# Fitting a minibinder to an isomerase from Streptomyces termitum

A helical surface rich in alanine offers a binder few large side chains to grip. This site on a Streptomyces termitum isomerase mixes alanines with leucines and charged residues, so a partner must cover nonpolar surface without stranding charges away from water.

Target sequence: MPQIAVDHSAPLDRRGFALALHALLAEATGVPAAACTTRFRRVEEAFTGTGTAERAVAHVDIVLRYGRHDDAKRRISKAVLALLRGHLAPPGDARLSVEIRDFENSYVEG

Starting binder, 87 residues: MASFSFFSLNASPEGLEEYYKKLKKEFEELIEKAKNGELSSKEIKKEAAFILAKFALAGSGDDDPESFKSLLDEAAELISEIKKVIQ

The two are predicted to dock like this:
């Protein structure tokens, strides 16, 4: 049920991050880790601000069932950001970001 | 308001303090295993990242009790020690 997409060019331990992320989300939300799906997408190029050089990036987009306060979603986002930083392989100066969104009422799964 | 986690259910000052003490113990155990060579650098890094994520999940309150400030300072010191071990 939680749907996660990770867009990244920064070197990342993908499998380690996905397993840890699903465990973290289960602890934070009570949704079973088995219900989580994480997809990884490689970013070919990223530029930030006014710089002309490429910048390493990783962005995590998490969609959950609605009904949580913004404070709860912010706490979860901060935890995921810390977890993402710890799974850079190797550690580095990448621009990291996390967003949590609610599913629309039209969401279904098969 | 739909928090389903053990963290949010421990929102009372007493529950939150106990949770922080538990995380501190987890860090201390990780440091001891690291110093004793019981874990690979990769295992240490992953376990540290998970414990740090749990601190970030629980410890975002600006209204933390005075006793929590001492625990937060100790957690920061433990994090620094772990970074030295895995670096």
């Amino acid at each position: 049920m939680p749907q996660i997409a990770v867009d990244h060019s920064a070197p990342l331990d993908r499998r380690g991050f996905a397993l840890a992320l699903h465990a973290l989300l289960a602890e934070a939300t009570g949704v079973p880790a088995a219900a989580c799906t994480t997809r990884f997408r490689r970013v070919e190029e990223a530029f930030t601000g006014t710089g002309t050089a490429e910048r390493a990036v990783a962005h995590v987009d998490i969609v959950l069932r609605y009904g949580r306060h913004d404070d709860a979603k912010r706490r979860i986002s901060k935890a995921v950001l810390a977890l993402l930083r710890g799974h850079l392989a190797p550690p580095g100066d990448a621009r990291l970001s996390v967003e949590i969104r609610d599913f629309e009422n039209s969401y279904v799964e098969g | 308001m739909a928090s389903f986690s053990f963290f949010s259910l421990n929102a009372s000052p007493e529950g939150l303090e106990e949770y922080y003490k538990k995380l501190k113990k987890e860090f201390e155990e990780l440091i001891e295993k690291a110093k004793n060579g019981e874990l690979s650098s990769k295992e240490i890094k992953k376990e540290a990242a998970f414990i740090l994520a749990k601190f970030a999940l629980a410890g975002s309150g600006d209204d933390d009790p005075e006793s929590f400030k001492s625990l937060l300072d100790e957690a920061a010191e433990l994090i620094s020690e772990i970074k030295k071990v895995i670096q």

All structures and changes in binding described here are computed rather than measured. Each trial makes substitutions in the current lead, the best binder so far.

## Trial 1: p.Lys45His and p.Ala53Ser

In the binder's second helix, Lys45 hydrogen-bonds to the backbone of target Leu88, and Ala53 rests against target Leu24, Ala79 and Leu83. According to the structural model, the substitutions leave binding about the same, and the starting design stays.

The binder shifts, placing Ser53 against target Ala23 and Leu24. It loses polar links to target Asp13, Glu27 and Leu88, but new nonpolar contacts may compensate.

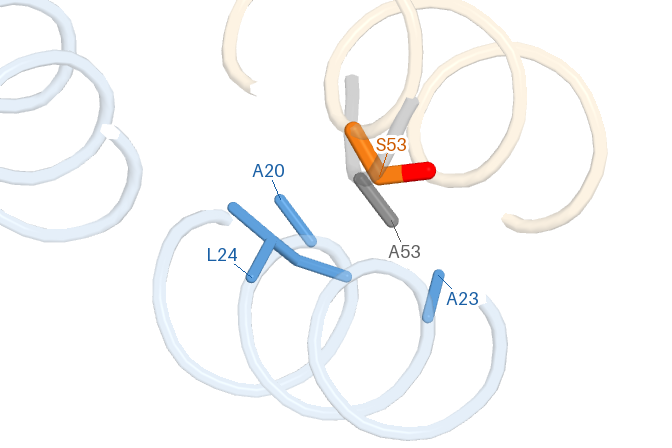
The p.Ala53Ser site near target Ala20, Ala23 and Leu24, with the old binder overlaid on the new pose (old side chain gray, new orange, target blue). Dashes in these pictures mark polar contacts in a single prediction; the description keeps to bonds found in a majority of the models.

## Trial 2: p.Ala56Ile and p.Ala58Gly

Further along that helix, Ala56 touches target Ala79, and the backbone of Ala58 hydrogen-bonds to target Arg75. With both replaced, binding is expected to increase greatly, and this variant becomes the current lead.

Ile56 covers target Lys78 as well as Ala79, Gly58 loses the hydrogen bond, and binder Phe7 meets target Ala28. The larger isoleucine plausibly buries more surface, although its effect is not isolated.

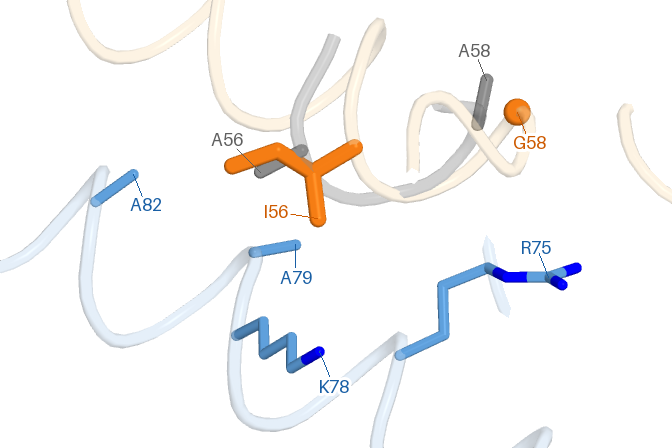
Substitutions p.Ala56Ile and p.Ala58Gly beside target Arg75, Lys78, Ala79 and Ala82.

## Trial 3: p.Ser8Ile, p.Lys54Arg, p.Leu57Val and p.Asp62Glu

Binder loop residues Ser8 and Asp62 have no lasting contacts. Lys54 lies against target Glu27, and Leu57 against target Leu24, Ala28, Ile76 and Ala79. The variant's predicted affinity exceeds that of the current lead, so all four substitutions are kept.

Binder Ile8 and Leu9 now form backbone-to-backbone hydrogen bonds with target Glu27 and Ala28, respectively, and Arg54 forms a salt bridge with that glutamate. Val57 touches target Ala28 and bonds through its backbone to target Arg75, while Glu62 stays free. Fastening the loop and pairing the charge may both contribute.

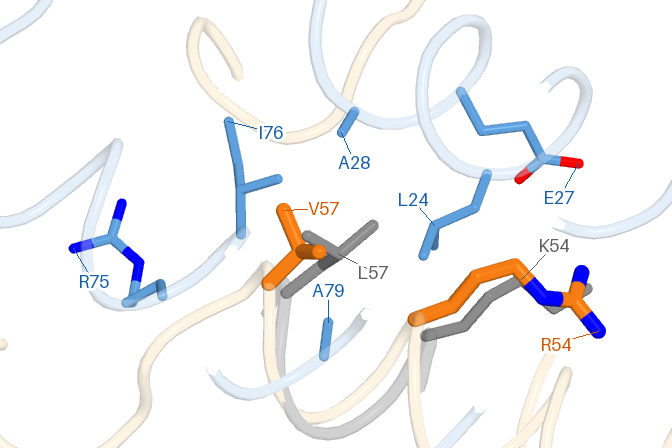
Substitutions p.Leu57Val and p.Lys54Arg with target Leu24, Glu27, Ala28 and Arg75.

## Trial 4: p.Phe7Val and p.Leu9Lys

In the binder's loop, Phe7 covers target Ala28, Thr29 and Gly30, while Leu9 nestles among target Ala28, Ala72 and Ile76. In the model, this variant behaves as a severely compromised binder.

Val7 reaches only target Glu27, Lys9 disengages, and both loop hydrogen bonds disappear along with the Arg54 salt bridge. The two large nonpolar side chains probably hold the backbone in bonding position.

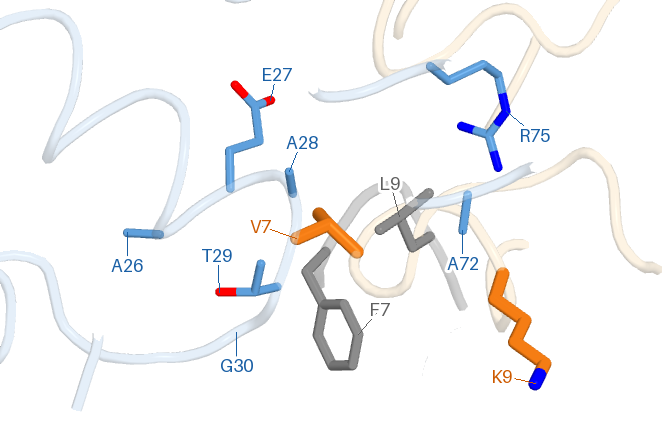
Substitutions p.Phe7Val and p.Leu9Lys near target Ala26 through Gly30 and Ala72.

## Trial 5: p.Phe4Ser, p.Lys45Arg, p.Phe50Trp and p.Ala75Ile

Binder Lys45 touches target Gly86, and Phe50 covers target Ala23, Leu24 and Leu83. Phe4 in the loop and Ala75 in the third helix lack stable contacts. With these substitutions installed, the binder is predicted to prove superior, and it becomes the current lead.

Arg45 reaches target Pro91, and Trp50 covers target Ala23 and Leu24. Binder Tyr19 and Arg54 gain packing against target Glu27, as does Ala53 against target Leu83, while Ser4 and Ile75 remain unengaged. The helices may simply sit more snugly.

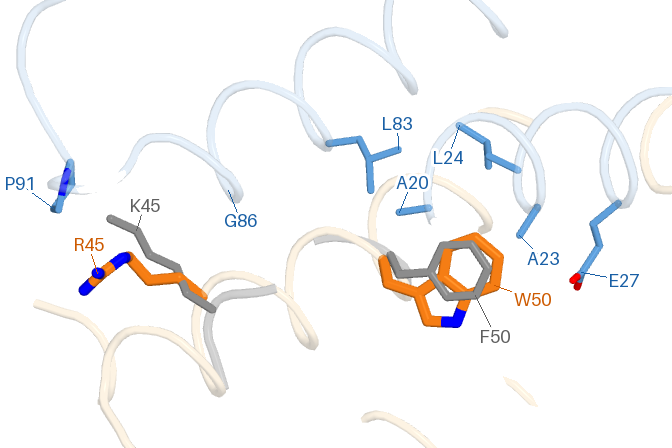
Substitutions p.Phe50Trp and p.Lys45Arg with target Ala23, Leu24, Leu83, Gly86 and Pro91.

## Trial 6: p.Phe7Gln, p.Leu9Tyr, p.Lys46His and p.Ile56Val

Binder Phe7 and Leu9 share target Ala28. Lys46 forms a salt bridge with target Asp13, and Ile56 touches target Lys78 and Ala79. Compared with the current lead, the substitutions produce looser predicted binding.

Gln7 only grazes the target, Tyr9 keeps just target Ala72, and both loop hydrogen bonds vanish. Val56 preserves its contacts and binder Lys42 takes over the salt bridge, making the loop the likelier cause.

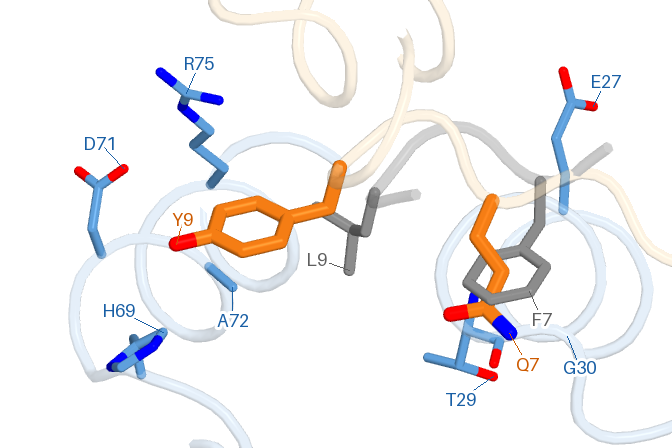
Substitutions p.Leu9Tyr and p.Phe7Gln near target Glu27, Thr29, Gly30 and Ala72.

## Trial 7: p.Phe7Tyr, p.Tyr19Trp, p.Ala53Lys and p.Arg54Leu

Binder Phe7 spans target Ala28 through Gly30, Tyr19 and Arg54 bond to target Glu27, and Ala53 faces target Leu24, Ala79 and Leu83. According to the structural model, replacing them sharply decreases binding.

No reliable pose emerges. Lysine may be too large and charged for the alanine's nonpolar niche, and leucine cannot pair with glutamate.

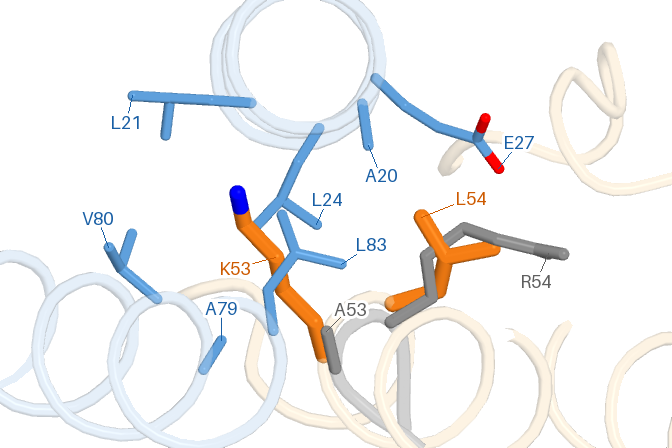
Substitutions p.Ala53Lys and p.Arg54Leu, overlaid on the earlier pose, with target Leu24, Glu27, Ala79 and Leu83.

## Trial 8: p.Ser4Phe, p.Ala11Leu, p.Trp50Phe and p.Gly58Leu

Binder Trp50 covers target Ala23 and Leu24, Gly58 brushes target Arg75, and loop residues Ser4 and Ala11 are unengaged. Once the substitutions are made, binding is expected to stay roughly level with the current lead, which is retained.

Phe50 keeps both contacts and adds target Leu83, which binder Ala53 releases. The other substitutions add no contacts. Either aromatic side chain appears adequate at position 50.

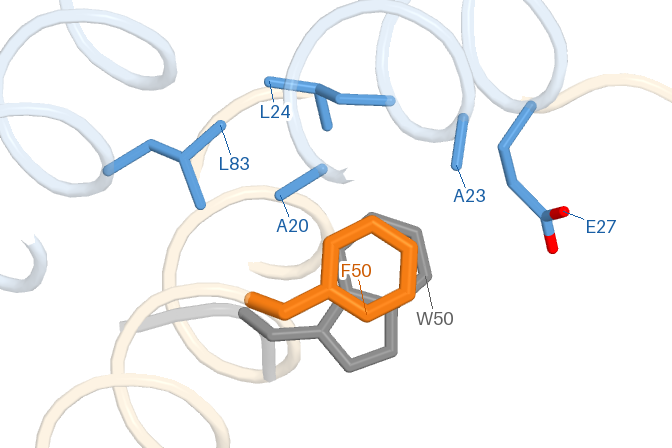
Substitution p.Trp50Phe beside target Ala23, Leu24 and Leu83.

## Trial 9: p.Phe7Arg, p.Ile8Ala, p.Lys46Gly and p.Ala53Val

Binder Phe7 and Ile8 line target Glu27 through Gly30, Lys46 pairs with target Asp13, and Ala53 meets target Leu24, Ala79 and Leu83. The variant's computed affinity trails far behind that of the current lead.

Its placement is uncertain, so contacts cannot explain the result. Reduced loop packing, a missing charge and crowding by valine are all plausible.

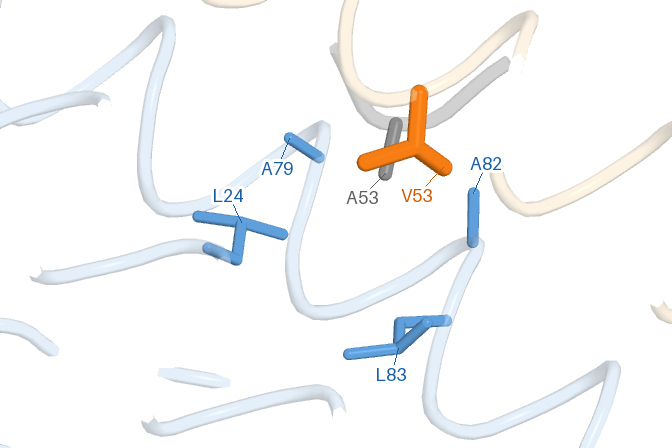
Substitution p.Ala53Val among target Leu24, Ala79, Ala82 and Leu83.

## Trial 10: p.Phe7Arg and p.Ile56Glu

Charged residues replace binder Phe7, on target Ala28 through Gly30, and Ile56, on target Lys78 and Ala79. The modelled variant behaves as a compromised binder.

Glu56 retains its neighbors, and binder Glu62 gains a salt bridge to target Lys78. However, Arg7 leaves target Ala28 and both loop hydrogen bonds break. The added ion pair apparently cannot repay that loss.

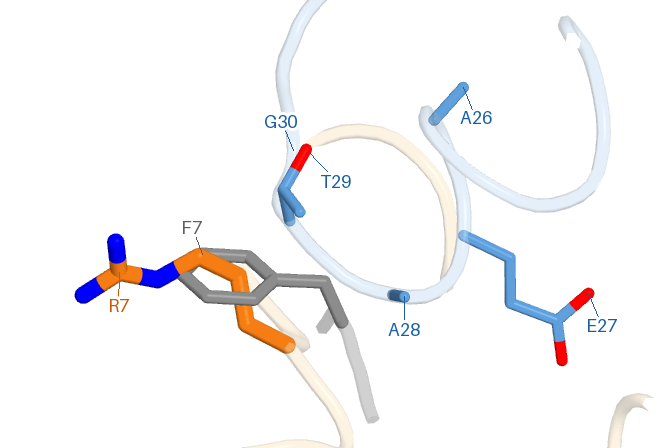
Substitution p.Phe7Arg alongside target Ala26 through Gly30.

## Trial 11: p.Arg45Thr and p.Trp50Val

Binder Arg45 contacts target Pro91, and Trp50 lies over target Ala23 and Leu24. With the shorter residues installed, the binder is predicted to prove inferior.

Thr45 touches target Gly86 instead, while Val50 merely skims target Ala20 and Leu83. Valine probably lacks the reach of an aromatic ring, though the change at position 45 may also matter.

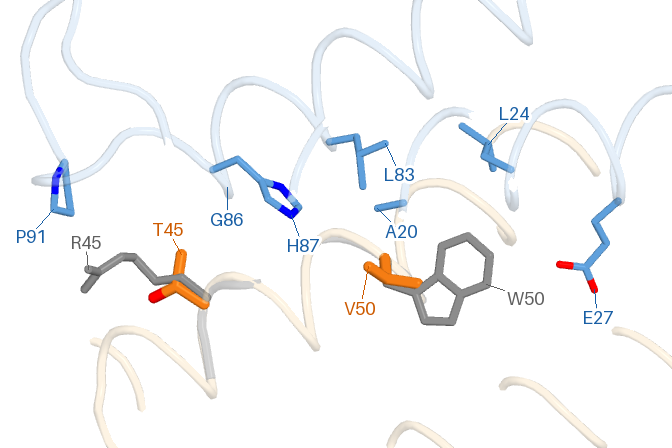
Substitutions p.Trp50Val and p.Arg45Thr near target Ala20, Leu24, Leu83, Gly86 and Pro91.

## Trial 12: p.Phe7Met, p.Leu9Lys, p.Tyr19Phe and p.Lys22Glu

Binder Phe7 and Leu9 both touch target Ala28. In the first helix, Tyr19 hydrogen-bonds to target Glu27, and Lys22 has no steady partner. The substitutions produce looser computed binding than that of the current lead.

Met7 only brushes target Arg75, and Lys9, Phe19 and Glu22 make no lasting contact. Binder Ser4 gains a hydrogen bond to the backbone of target Ala28, but losing both original loop bonds and the tyrosine hydroxyl likely outweighs it.

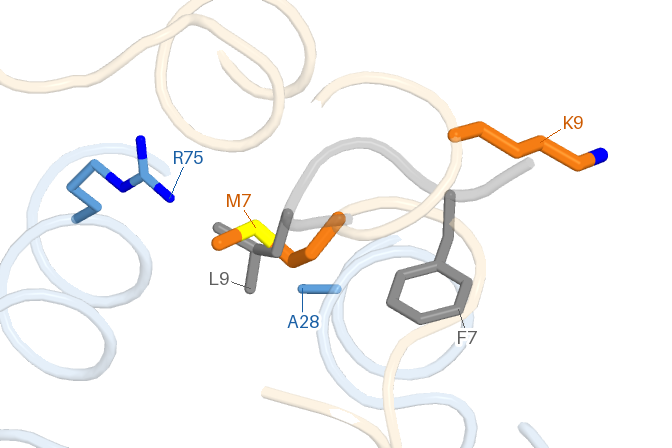
Substitutions p.Leu9Lys and p.Phe7Met near target Ala28 and Arg75, with the old binder overlaid on the new pose.

## Trial 13: p.Leu9Tyr, p.Tyr19Met, p.Ala49Asn and p.Ile56Glu

Binder Leu9 contacts target Ala28, Ala72 and Ile76, while Tyr19 bonds to target Glu27. Ala49 meets target Leu83, and Ile56 meets target Lys78 and Ala79. According to the structural model, the substitutions greatly decrease binding.

The complex has no dependable geometry. Placing polar groups against nonpolar surface may contribute, but no single substitution can be blamed.

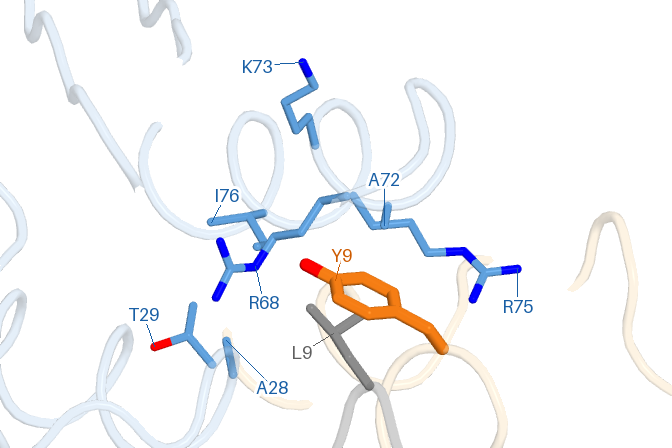
Substitution p.Leu9Tyr with target Ala28, Ala72, Arg75 and Ile76.

## Trial 14: p.Phe7Ser, p.Ile8Leu, p.Ala53Glu and p.Arg54Leu

Binder Phe7 and Ile8 follow target Glu27 through Gly30, Ala53 faces target Leu24, Ala79 and Leu83, and Arg54 pairs with target Glu27. For this variant, binding is expected to fall far below that of the current lead.

The model cannot place it with confidence. Glu53 would probably bury a negative charge just as the target's nearby glutamate loses its positive partner.

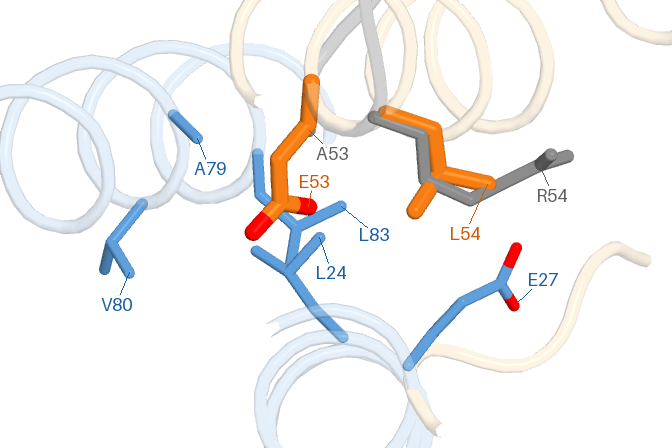
Substitutions p.Ala53Glu and p.Arg54Leu, overlaid on the earlier pose, with target Leu24, Glu27, Ala79 and Leu83.

## Trial 15: p.Arg54Tyr and p.Gly58Ala

Binder Arg54 supplies the salt bridge to target Glu27, while Gly58 lightly touches target Arg75. The predicted affinity conferred by these substitutions trails that of the current lead by a wide margin.

Tyr54 rests on target Leu24 and Glu27 but offers no positive charge, and Ala58 has no stable contact. Both loop hydrogen bonds also disappear, suggesting that changes in this helix can unseat the loop.

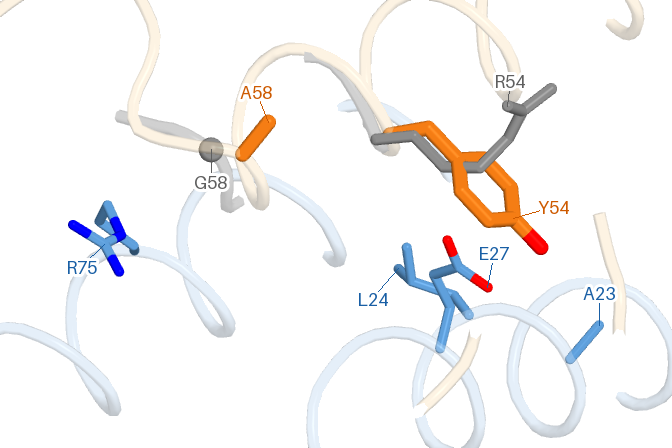
Substitutions p.Arg54Tyr and p.Gly58Ala beside target Ala23, Leu24, Glu27 and Arg75.

## Trial 16: p.Phe7Leu, p.Lys46Asp, p.Arg54Phe and p.Val57Ala

Binder Phe7 and Val57 touch target Ala28, while Lys46 and Arg54 pair with target Asp13 and Glu27, respectively. In the prediction, the variant behaves as a heavily compromised binder.

No trustworthy arrangement is found. Neither substituted position can keep its salt bridge, and Asp46 may repel target Asp13.

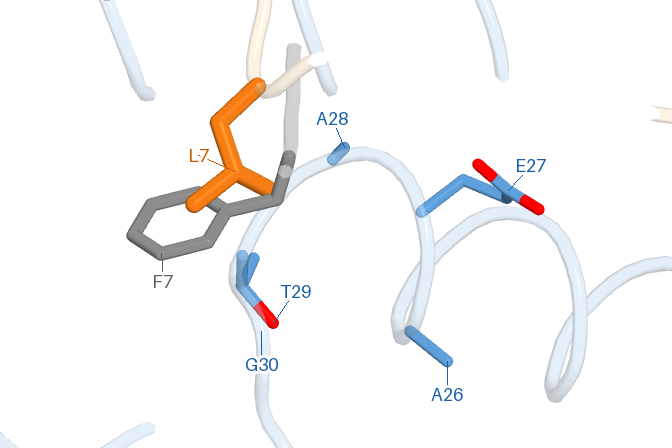
Substitution p.Phe7Leu alongside target Ala26 through Gly30.

## Trial 17: p.Phe7Tyr, p.Ala49Gln, p.Trp50Phe and p.Arg54Asn

Binder Phe7 covers target Ala28 through Gly30, and Ala49 meets target Leu83. Trp50 lies on target Ala23 and Leu24, and Arg54 pairs with target Glu27. With all four replaced, the binder is predicted to prove far inferior.

Tyr7 and Phe50 preserve the aromatic contacts. Gln49 moves to target Gly86, Asn54 touches target Glu27 without a salt bridge, and binder Arg45 leaves target Pro91. Positions 49 and 54 are therefore the likelier causes.

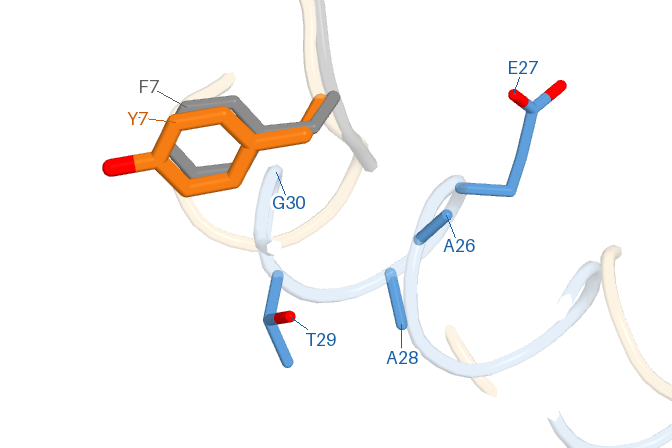
Substitution p.Phe7Tyr alongside target Ala26 through Gly30.

## What this target wants from a binder

The best design is that of trial 5, which also carries the substitutions of trials 2 and 3. Its interface is modelled with confidence, and its predicted binding is far better than at the start.

Final sequence: MASSSFFILNASPEGLEEYYKKLKKEFEELIEKAKNGELSSKEIRKEAAWILARFIVGGSGEDDPESFKSLLDEIAELISEIKKVIQ

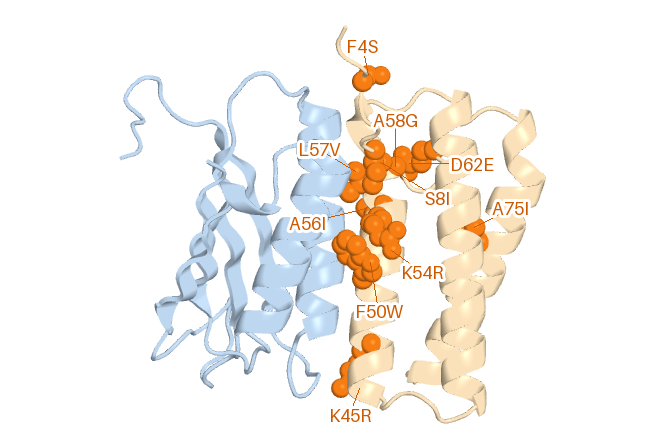
The whole final complex, with the target pale blue, the binder pale orange and side chains that differ from the start as orange spheres.

The predictions favor a binder loop whose backbone pairs with target Glu27 and Ala28, supported by an aromatic residue at position 7 and nonpolar Ile8 and Leu9. Along the binder's second helix, they favor small alanines at 49 and 53, an aromatic ring at 50, and branched nonpolar residues at 56 and 57. Around this core, binder Arg54 and Tyr19 engage target Glu27, Lys46 pairs with target Asp13, and Arg45 reaches target Pro91.

The predictions disfavor nonaromatic residues at binder position 7, lysine or tyrosine at 9, larger polar residues at 49, valine at 50, bulky or charged residues at 53, and loss of the arginine at 54. Because the substitutions come in groups, each of these preferences remains an inference.